Scientist: The target is the bleomycin resistance protein from Leeuwenhoekiella: MSASNTDYLAQIIPILPVKDVLEALEFYIKKLGFELVFIDEERQPRYAGIRRNNIALHLQWHEASEWEQDKNRPMLRIQVQGIENLYKKYQLMGVFHNHTSLEEKPWGTLEFAFYDPFKNGLIFYAEA

The starting binder is a nanobody, numbered sequentially along its chain: QVQLQESGGGLVQAGGSLRLSCAASGTIPGLYVMGWYRQAPGKEREFVAAIILKDIITYADSVKGRFTISRDNAKNTVYLQMNSLKPEDTAVYYCAVRLVRGRSERRYYYWGQGTQVTVSS

A model of the two together, with the target as the first chain:
């Protein structure tokens, strides 16, 4: 058997639209435990990278006119180890909506979900 | 080249306090984060606290509420006030500068030499 294949897809990094990159960094770092990886400039950044464990996200500034209520925003499904502990942490951080709860789903996962301040959807799940 | 000089470590009883200082000198190319890490014997170096950009402050869960990071803007100096110290806080504490400019996923650190903190029970 020969294994000479030298190309493969190694990673995907979602790019999330945000109204304000500094505000997004505040949320993702302080509330969700991400760390800053890079940022294009300090005073009025338009692009930044963040990471928590193996999950990397980029944050891209979008101008104010896009924040009217008619734009679709990304939805991410993020697989988690230790989902009950993560749920408790985020609950304490006050990031949930009124109806957010840790629920078993008909397709065999345990999940909870909420939106970031910019309407990007974050679904955290684990196999039940 | 950046040089980092830590001070303030030592021996302290459980429940006590220490204040660590880290002065950065030399030229730092681009944007950066200053913070503190620690390493206990036989364990991996772990994050403690950082000041990101101007005023975003983050802490490891194990030190929240007990440790406070601050900065003297005029002196390029970062402090770590450590209160309510526990024996499990015993470690070598390292000051670090991490470059964050650009769009690179690479992480490049400048490290201090470390300062020993020992908390006796």
């Amino acid at each position: 058997m020969s294994a000479s294949n030298t190309d493969y897809l190694a990673q995907i990094i979602p790019i999330l639209p945000v109204k304000d990159v500094l505000e997004a960094l505040e949320f993702y770092i302080k509330k969700l435990g991400f760390e800053l990886v890079f940022i294009d400039e300090e005073r009025q950044p338009r692009y930044a990278g963040i990471r928590r464990n193996n999950i990397a996200l980029h944050l891209q500034w979008h101008e104010a006119s896009e924040w009217e209520q008619d734009k679709n925003r990304p939805m991410l499904r993020i697989q988690v180890q230790g989902i009950e502990n993560l749920y408790k942490k985020y609950q304490l951080m006050g990031v949930f909506h009124n109806h957010t709860s840790l629920e078993e789903k008909p397709w065999g996962t345990l999940e909870f979900a909420f939106y970031d301040p910019f309407k990007n959807g974050l679904i955290f799940y684990a196999e039940a | 080249q950046v040089q980092l000089q830590e001070s303030g470590g030592g021996l302290v009883q459980a429940g006590g306090s220490l204040r660590l200082s880290c002065a950065a000198s030399g030229t730092i190319p681009g944007l950066y984060v200053m913070g503190w890490y620690r390493q206990a014997p036989g364990k991996e170096r772990e994050f403690v606290a950082a000041i990101i950009l101007k005023d975003i402050i983050t802490y490891a869960d194990s030190v929240k509420g007990r440790f406070t990071i601050s900065r003297d803007n005029a002196k390029n100096t970062v402090y770590l006030q450590m209160n309510s110290l526990k024996p499990e806080d015993t470690a070598v504490y390292y000051c670090a500068v991490r470059l964050v400019r650009g769009r690179s996923e690479r992480r490049y650190y400048y490290w201090g030499q470390g300062t020993q903190v020992t908390v006796s029970s």

Where do they meet?

Colleague: All structures and outcomes here are computed predictions, untested by experiment. The binder's CDR2 loop rests against target helix residues L25, I29 and K30 and strand residues L36 and I39. CDR3 follows that strand and reaches target Y47, R51 and H58, while CDR1 meets the target loop at E41 and E42.

Scientist: What is the binding outcome of the binder replacements L53A and S104V?

Colleague: A predicted reduction, with no reliable pose. In CDR2, L53 lies against target I39, while S104 in CDR3 only grazes target V37 and F38. Alanine may leave a hydrophobic gap, but either replacement could be responsible.

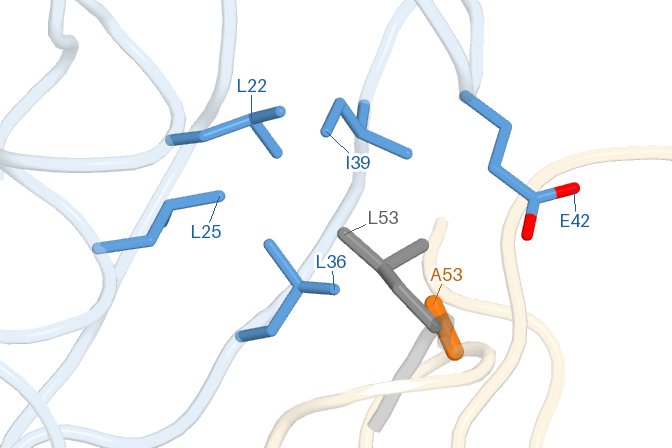
L53A is overlaid on the earlier pose near target L36, I39 and E42, with the old side chain gray, the new one orange and target residues blue. Each close-up shows one of several predicted models, with close polar atoms joined by dashes; only those that persist from model to model count as bonds in the text.

Scientist: Which direction does binding move with L31I, R103S and S104H?

Colleague: Sharply downward in the prediction, and the binder's placement becomes uncertain. L31 in CDR1 contacts target E41 and E42, and R103 in CDR3 lies against target F38 and Y47. Serine cannot cover aromatic rings as arginine can, though the reshaped residue 31 and bulkier residue 104 may also matter.

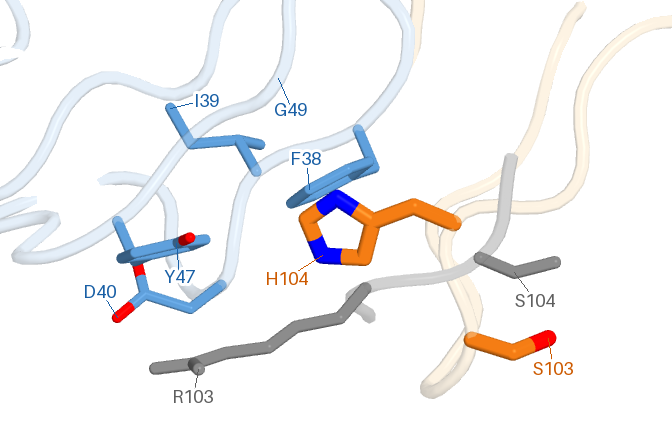
S104H and R103S are overlaid on the earlier pose near target F38 and Y47.

Scientist: Does the mutant with I57V, R103Y and R107Y outperform the running best?

Colleague: No, it is predicted to underperform. I57 in CDR2 only brushes target K30, whereas R107 in CDR3 forms a salt bridge with target E35. The tyrosines remove that charge pairing and change the group facing target F38 and Y47, but without a dependable pose the cause stays open.

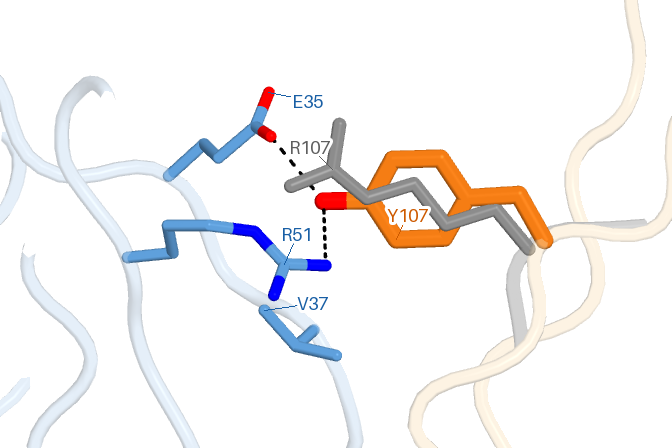
R107Y is shown with target E35, V37 and R51.

Scientist: Would the mutant with V33P and R98K bind less well?

Colleague: Yes, far less well by prediction, with no settled pose. V33 in CDR1 skims target L36, and R98 in CDR3 hydrogen-bonds to that residue's backbone. Proline lacks a backbone amide hydrogen and might disturb the fold here, although its effect is not isolated.

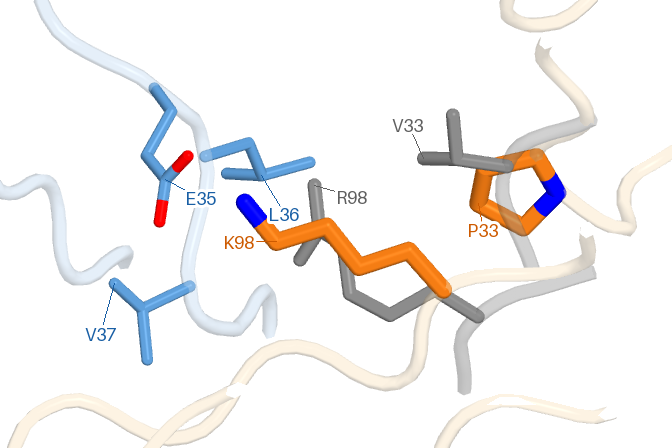
R98K and V33P are overlaid on the earlier pose near target E35, L36 and V37.

Scientist: What does I56E do to binding?

Colleague: It brings a large predicted reduction, and no trustworthy pose. I56 in CDR2 nestles against target L25 and K30. Glutamate might seem a partner for that lysine, but the result suggests that this spot needs nonpolar contact and tolerates a partly buried charge poorly.

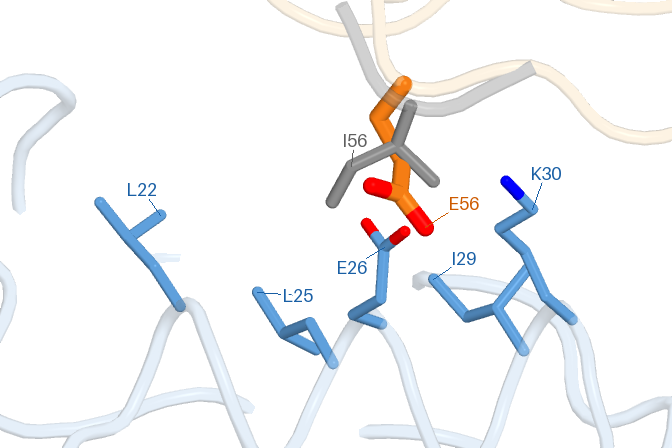
I56E is overlaid on the earlier pose near target L25, E26, I29 and K30.

Scientist: Which way does binding go with I57L and L99N?

Colleague: Steeply downward, as modelled, leaving the placement unclear. Binder I57 has only a glancing contact with target K30, as does L99 in CDR3 with target V37. Such light contacts do not explain the loss.

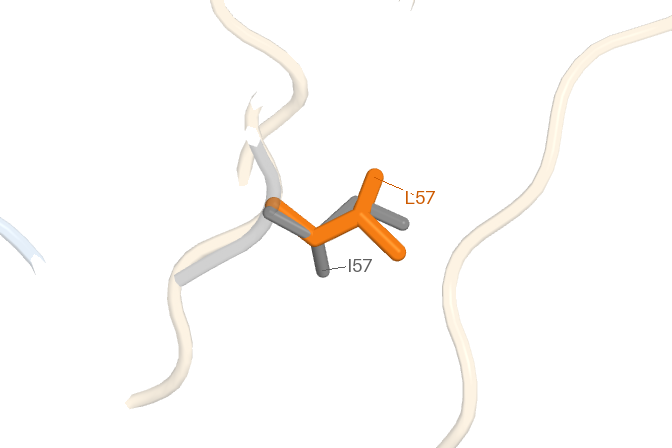
I57L is overlaid on the earlier pose, with no target residue close enough to draw.

Scientist: Is it correct that L53K outperforms the running best?

Colleague: No, its predicted binding is weaker, and no convincing pose emerges. Lysine puts a charge where binder L53 meets target I39. Together with the earlier alanine mutant, this suggests a preference for a sizeable hydrophobic side chain.

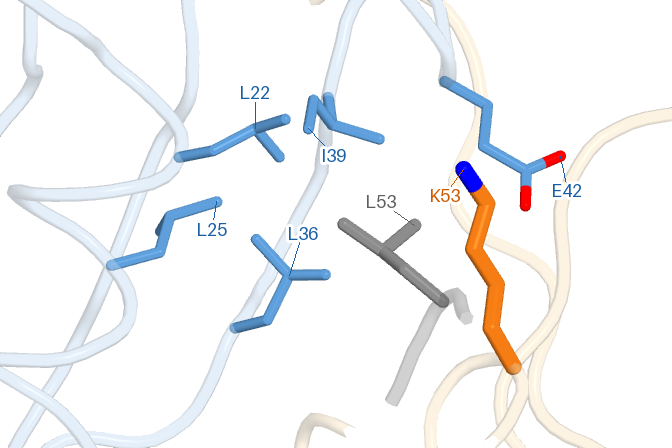
L53K is overlaid on the earlier pose near target L36, I39 and E42.

Scientist: Would R98L bind less well than the running best?

Colleague: No, it is expected to bind about as well, and it is not carried forward. Leucine gives up the hydrogen bond to the backbone of target L36 and only grazes that residue. The bond therefore appears dispensable.

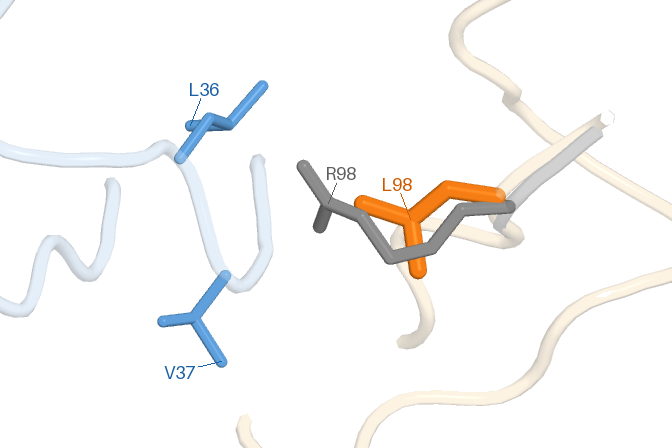
R98L is shown with target L36 and V37.

Scientist: What is the outcome of I56V with G102S?

Colleague: A large drop in predicted binding, with the pose in doubt. Valine shortens the side chain that meets target L25 and K30. Serine adds bulk and limits backbone flexibility where G102 in CDR3 skirts target F38 and I39. Either could spoil the fit.

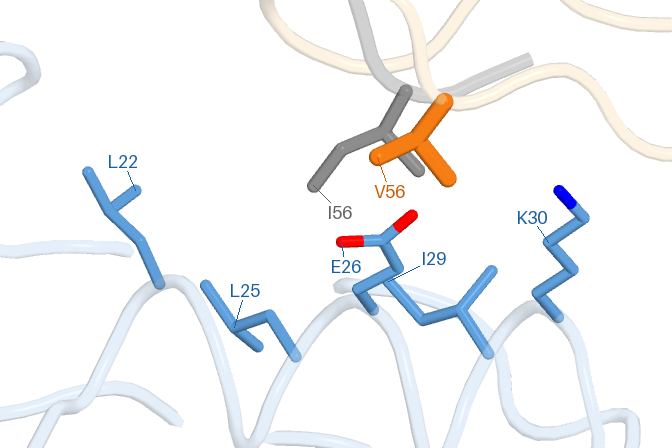
I56V is shown with target L25, I29 and K30.

Scientist: Which direction does binding move with R101Q?

Colleague: Upward in the prediction, so this mutant succeeds the starting design as the running best. R101 in CDR3 hardly engages target I39, whereas glutamine hydrogen-bonds to the backbone of target D40. The shorter, neutral amide seems to help fasten the loop along the target's main chain.

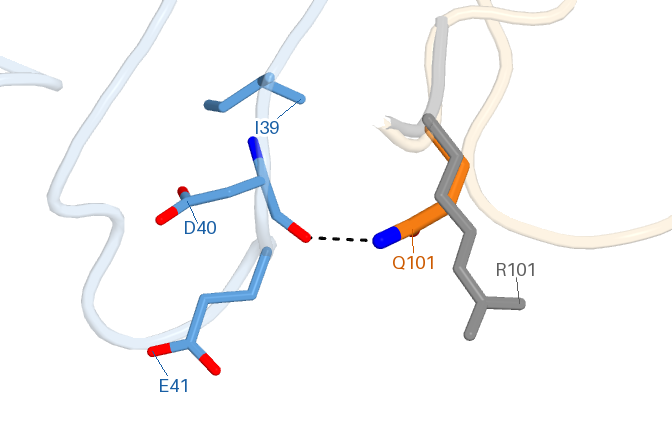
R101Q is shown with target I39, D40 and E41.

Scientist: Does adding G102E and S104R outperform that running best?

Colleague: No, it is computed to underperform. Binder G102 now shares a backbone hydrogen bond with target I39; glutamate loses it and merely brushes target F38. Arginine at binder position 104 stays as marginal to target V37 and F38 as serine. The lost bond is a plausible cause, though the replacements come together.

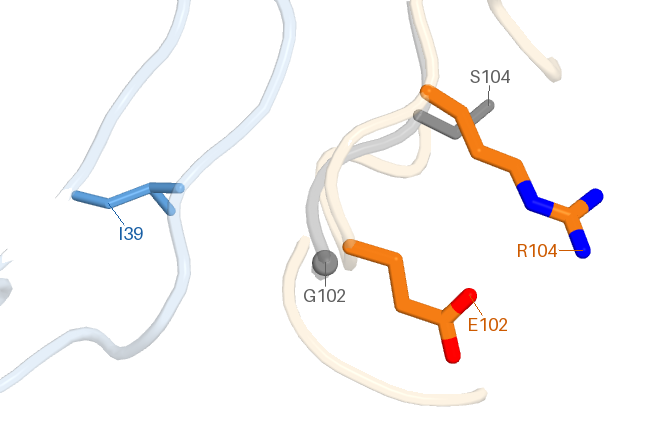
G102E and S104R are shown with target I39.

Scientist: Would R103S on its own weaken binding?

Colleague: Yes, that is the prediction. Serine keeps contact with target F38 but no longer reaches target Y47. Arginine's long chain and flat guanidinium group seem better suited to spanning both rings.

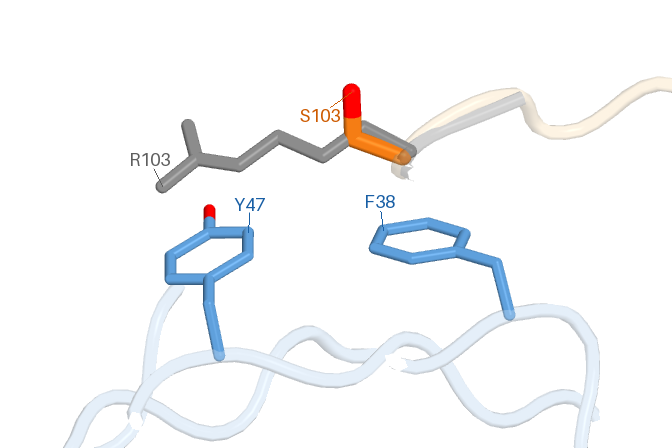
R103S is shown with target F38 and Y47.

Scientist: What comes of L31F with V33I?

Colleague: A large reduction in modelled binding. Phenylalanine keeps leucine's contacts with target E41 and E42, and isoleucine sits more firmly on target L36 than valine does. However, binder V100 loses contact with target V37, so extra bulk in CDR1 may shift CDR3 out of place.

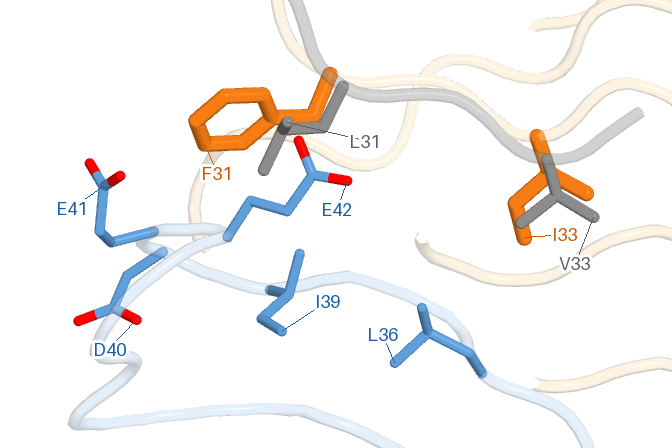
L31F and V33I are shown with target L36, E41 and E42.

Scientist: Where does binding move with L31P and R107Q?

Colleague: Upward, as predicted, and both join R101Q in the running best. Proline at binder position 31 trades target E41 for the hydrophobic I39 while keeping E42. Glutamine at 107 gives up the salt bridge to target E35, retaining a faint contact, but also removes a positive charge near target R51. Better nonpolar contact, less repulsion or both could account for the gain.

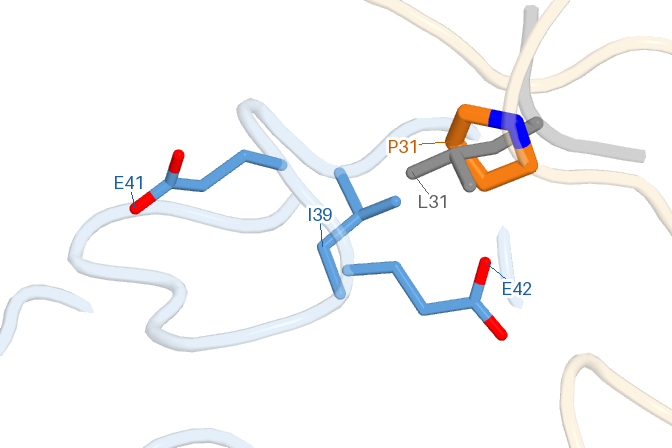
L31P is shown with target I39, E41 and E42.

Scientist: Does the mutant with R98G and R103S outperform the running best?

Colleague: No, it is predicted to fall far short, with no credible pose. It removes the side chains that bond to the backbone of target L36 and span target F38 and Y47. R103S is already unfavorable alone, and glycine may additionally loosen CDR3.

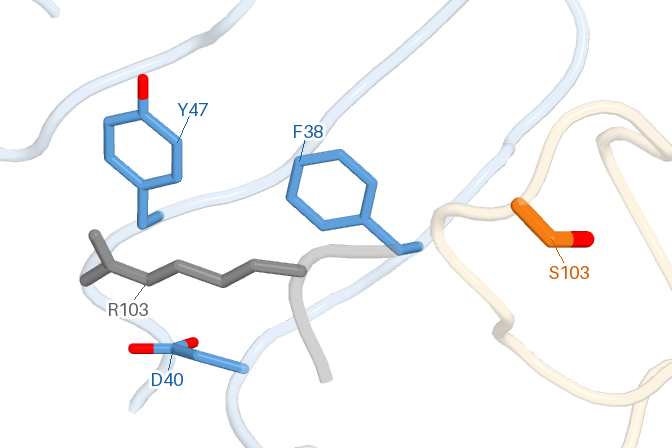
R103S is overlaid on the earlier pose near target F38, D40 and Y47.

Scientist: Would the mutant with I56L, R98K and L99N bind less well?

Colleague: No, it is predicted to bind better and becomes the running best. Leucine at binder position 56 keeps target I29 and K30 and exchanges L25 for E26. Lysine preserves the hydrogen bond to the backbone of target L36, and binder residue 99 has no lasting contact before or after. Elsewhere, binder V100 gains target F38 and binder Q107 gains target V37, suggesting that CDR3 settles closer. No single replacement can take the credit, but R98K and L99N, both present in earlier losing mutants, are tolerated in this setting.

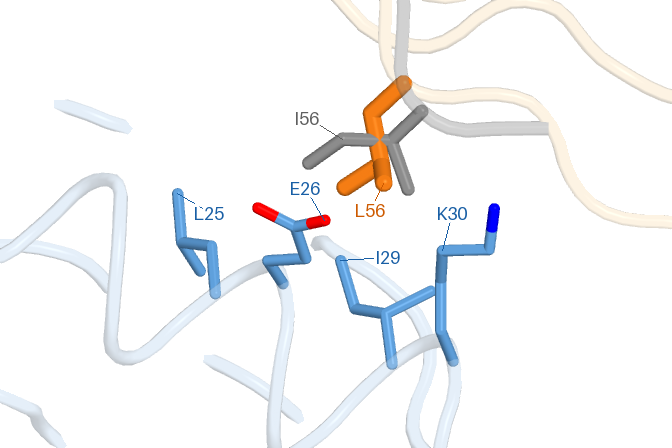
I56L is shown with target L25, E26, I29 and K30.

Scientist: Which design is best overall?

Colleague: The one carrying L31P, I56L, R98K, L99N, R101Q and R107Q. It is predicted to bind far better than the start, with moderate confidence in its interface.

Its sequence is: QVQLQESGGGLVQAGGSLRLSCAASGTIPGPYVMGWYRQAPGKEREFVAAIILKDLITYADSVKGRFTISRDNAKNTVYLQMNSLKPEDTAVYYCAVKNVQGRSERQYYYWGQGTQVTVSS

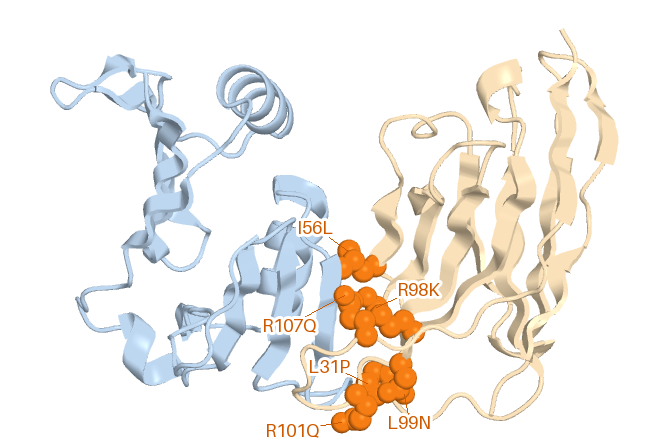
The final complex is shown with the target pale blue, the binder pale orange and side chains that differ from the start as orange spheres.

Scientist: What does this target want from a binder?

Colleague: The predictions favor hydrophobic CDR2 side chains over the target's helix and neighboring strand. Binder I52 covers target I29 and L36, binder L53 covers target L36 and I39, and leucine or isoleucine at binder position 56 meets target I29 and K30. In CDR1, a compact proline at 31 fits against target I39 and E42.

They also favor a CDR3 that follows the target backbone closely. Binder V100 covers target L36 to F38, both it and binder G102 make backbone hydrogen bonds with target I39, and the amide of binder Q101 reaches the backbone of target D40. A long arginine at binder position 103 spans target F38 and Y47. Salt bridges from binder E105 to target R51 and from binder framework D61 to target K89 complete the interface, though no mutant probes them. Binder position 98 accepts arginine, leucine or lysine, and 107 can be neutral.

The predictions argue against lysine at binder position 53, glutamate at 56 and serine at 103. More tentatively, because those replacements come in combinations, they disfavor shrinking binder residues 53 or 56, replacing G102, placing proline at 33, or enlarging 31 and 33 together.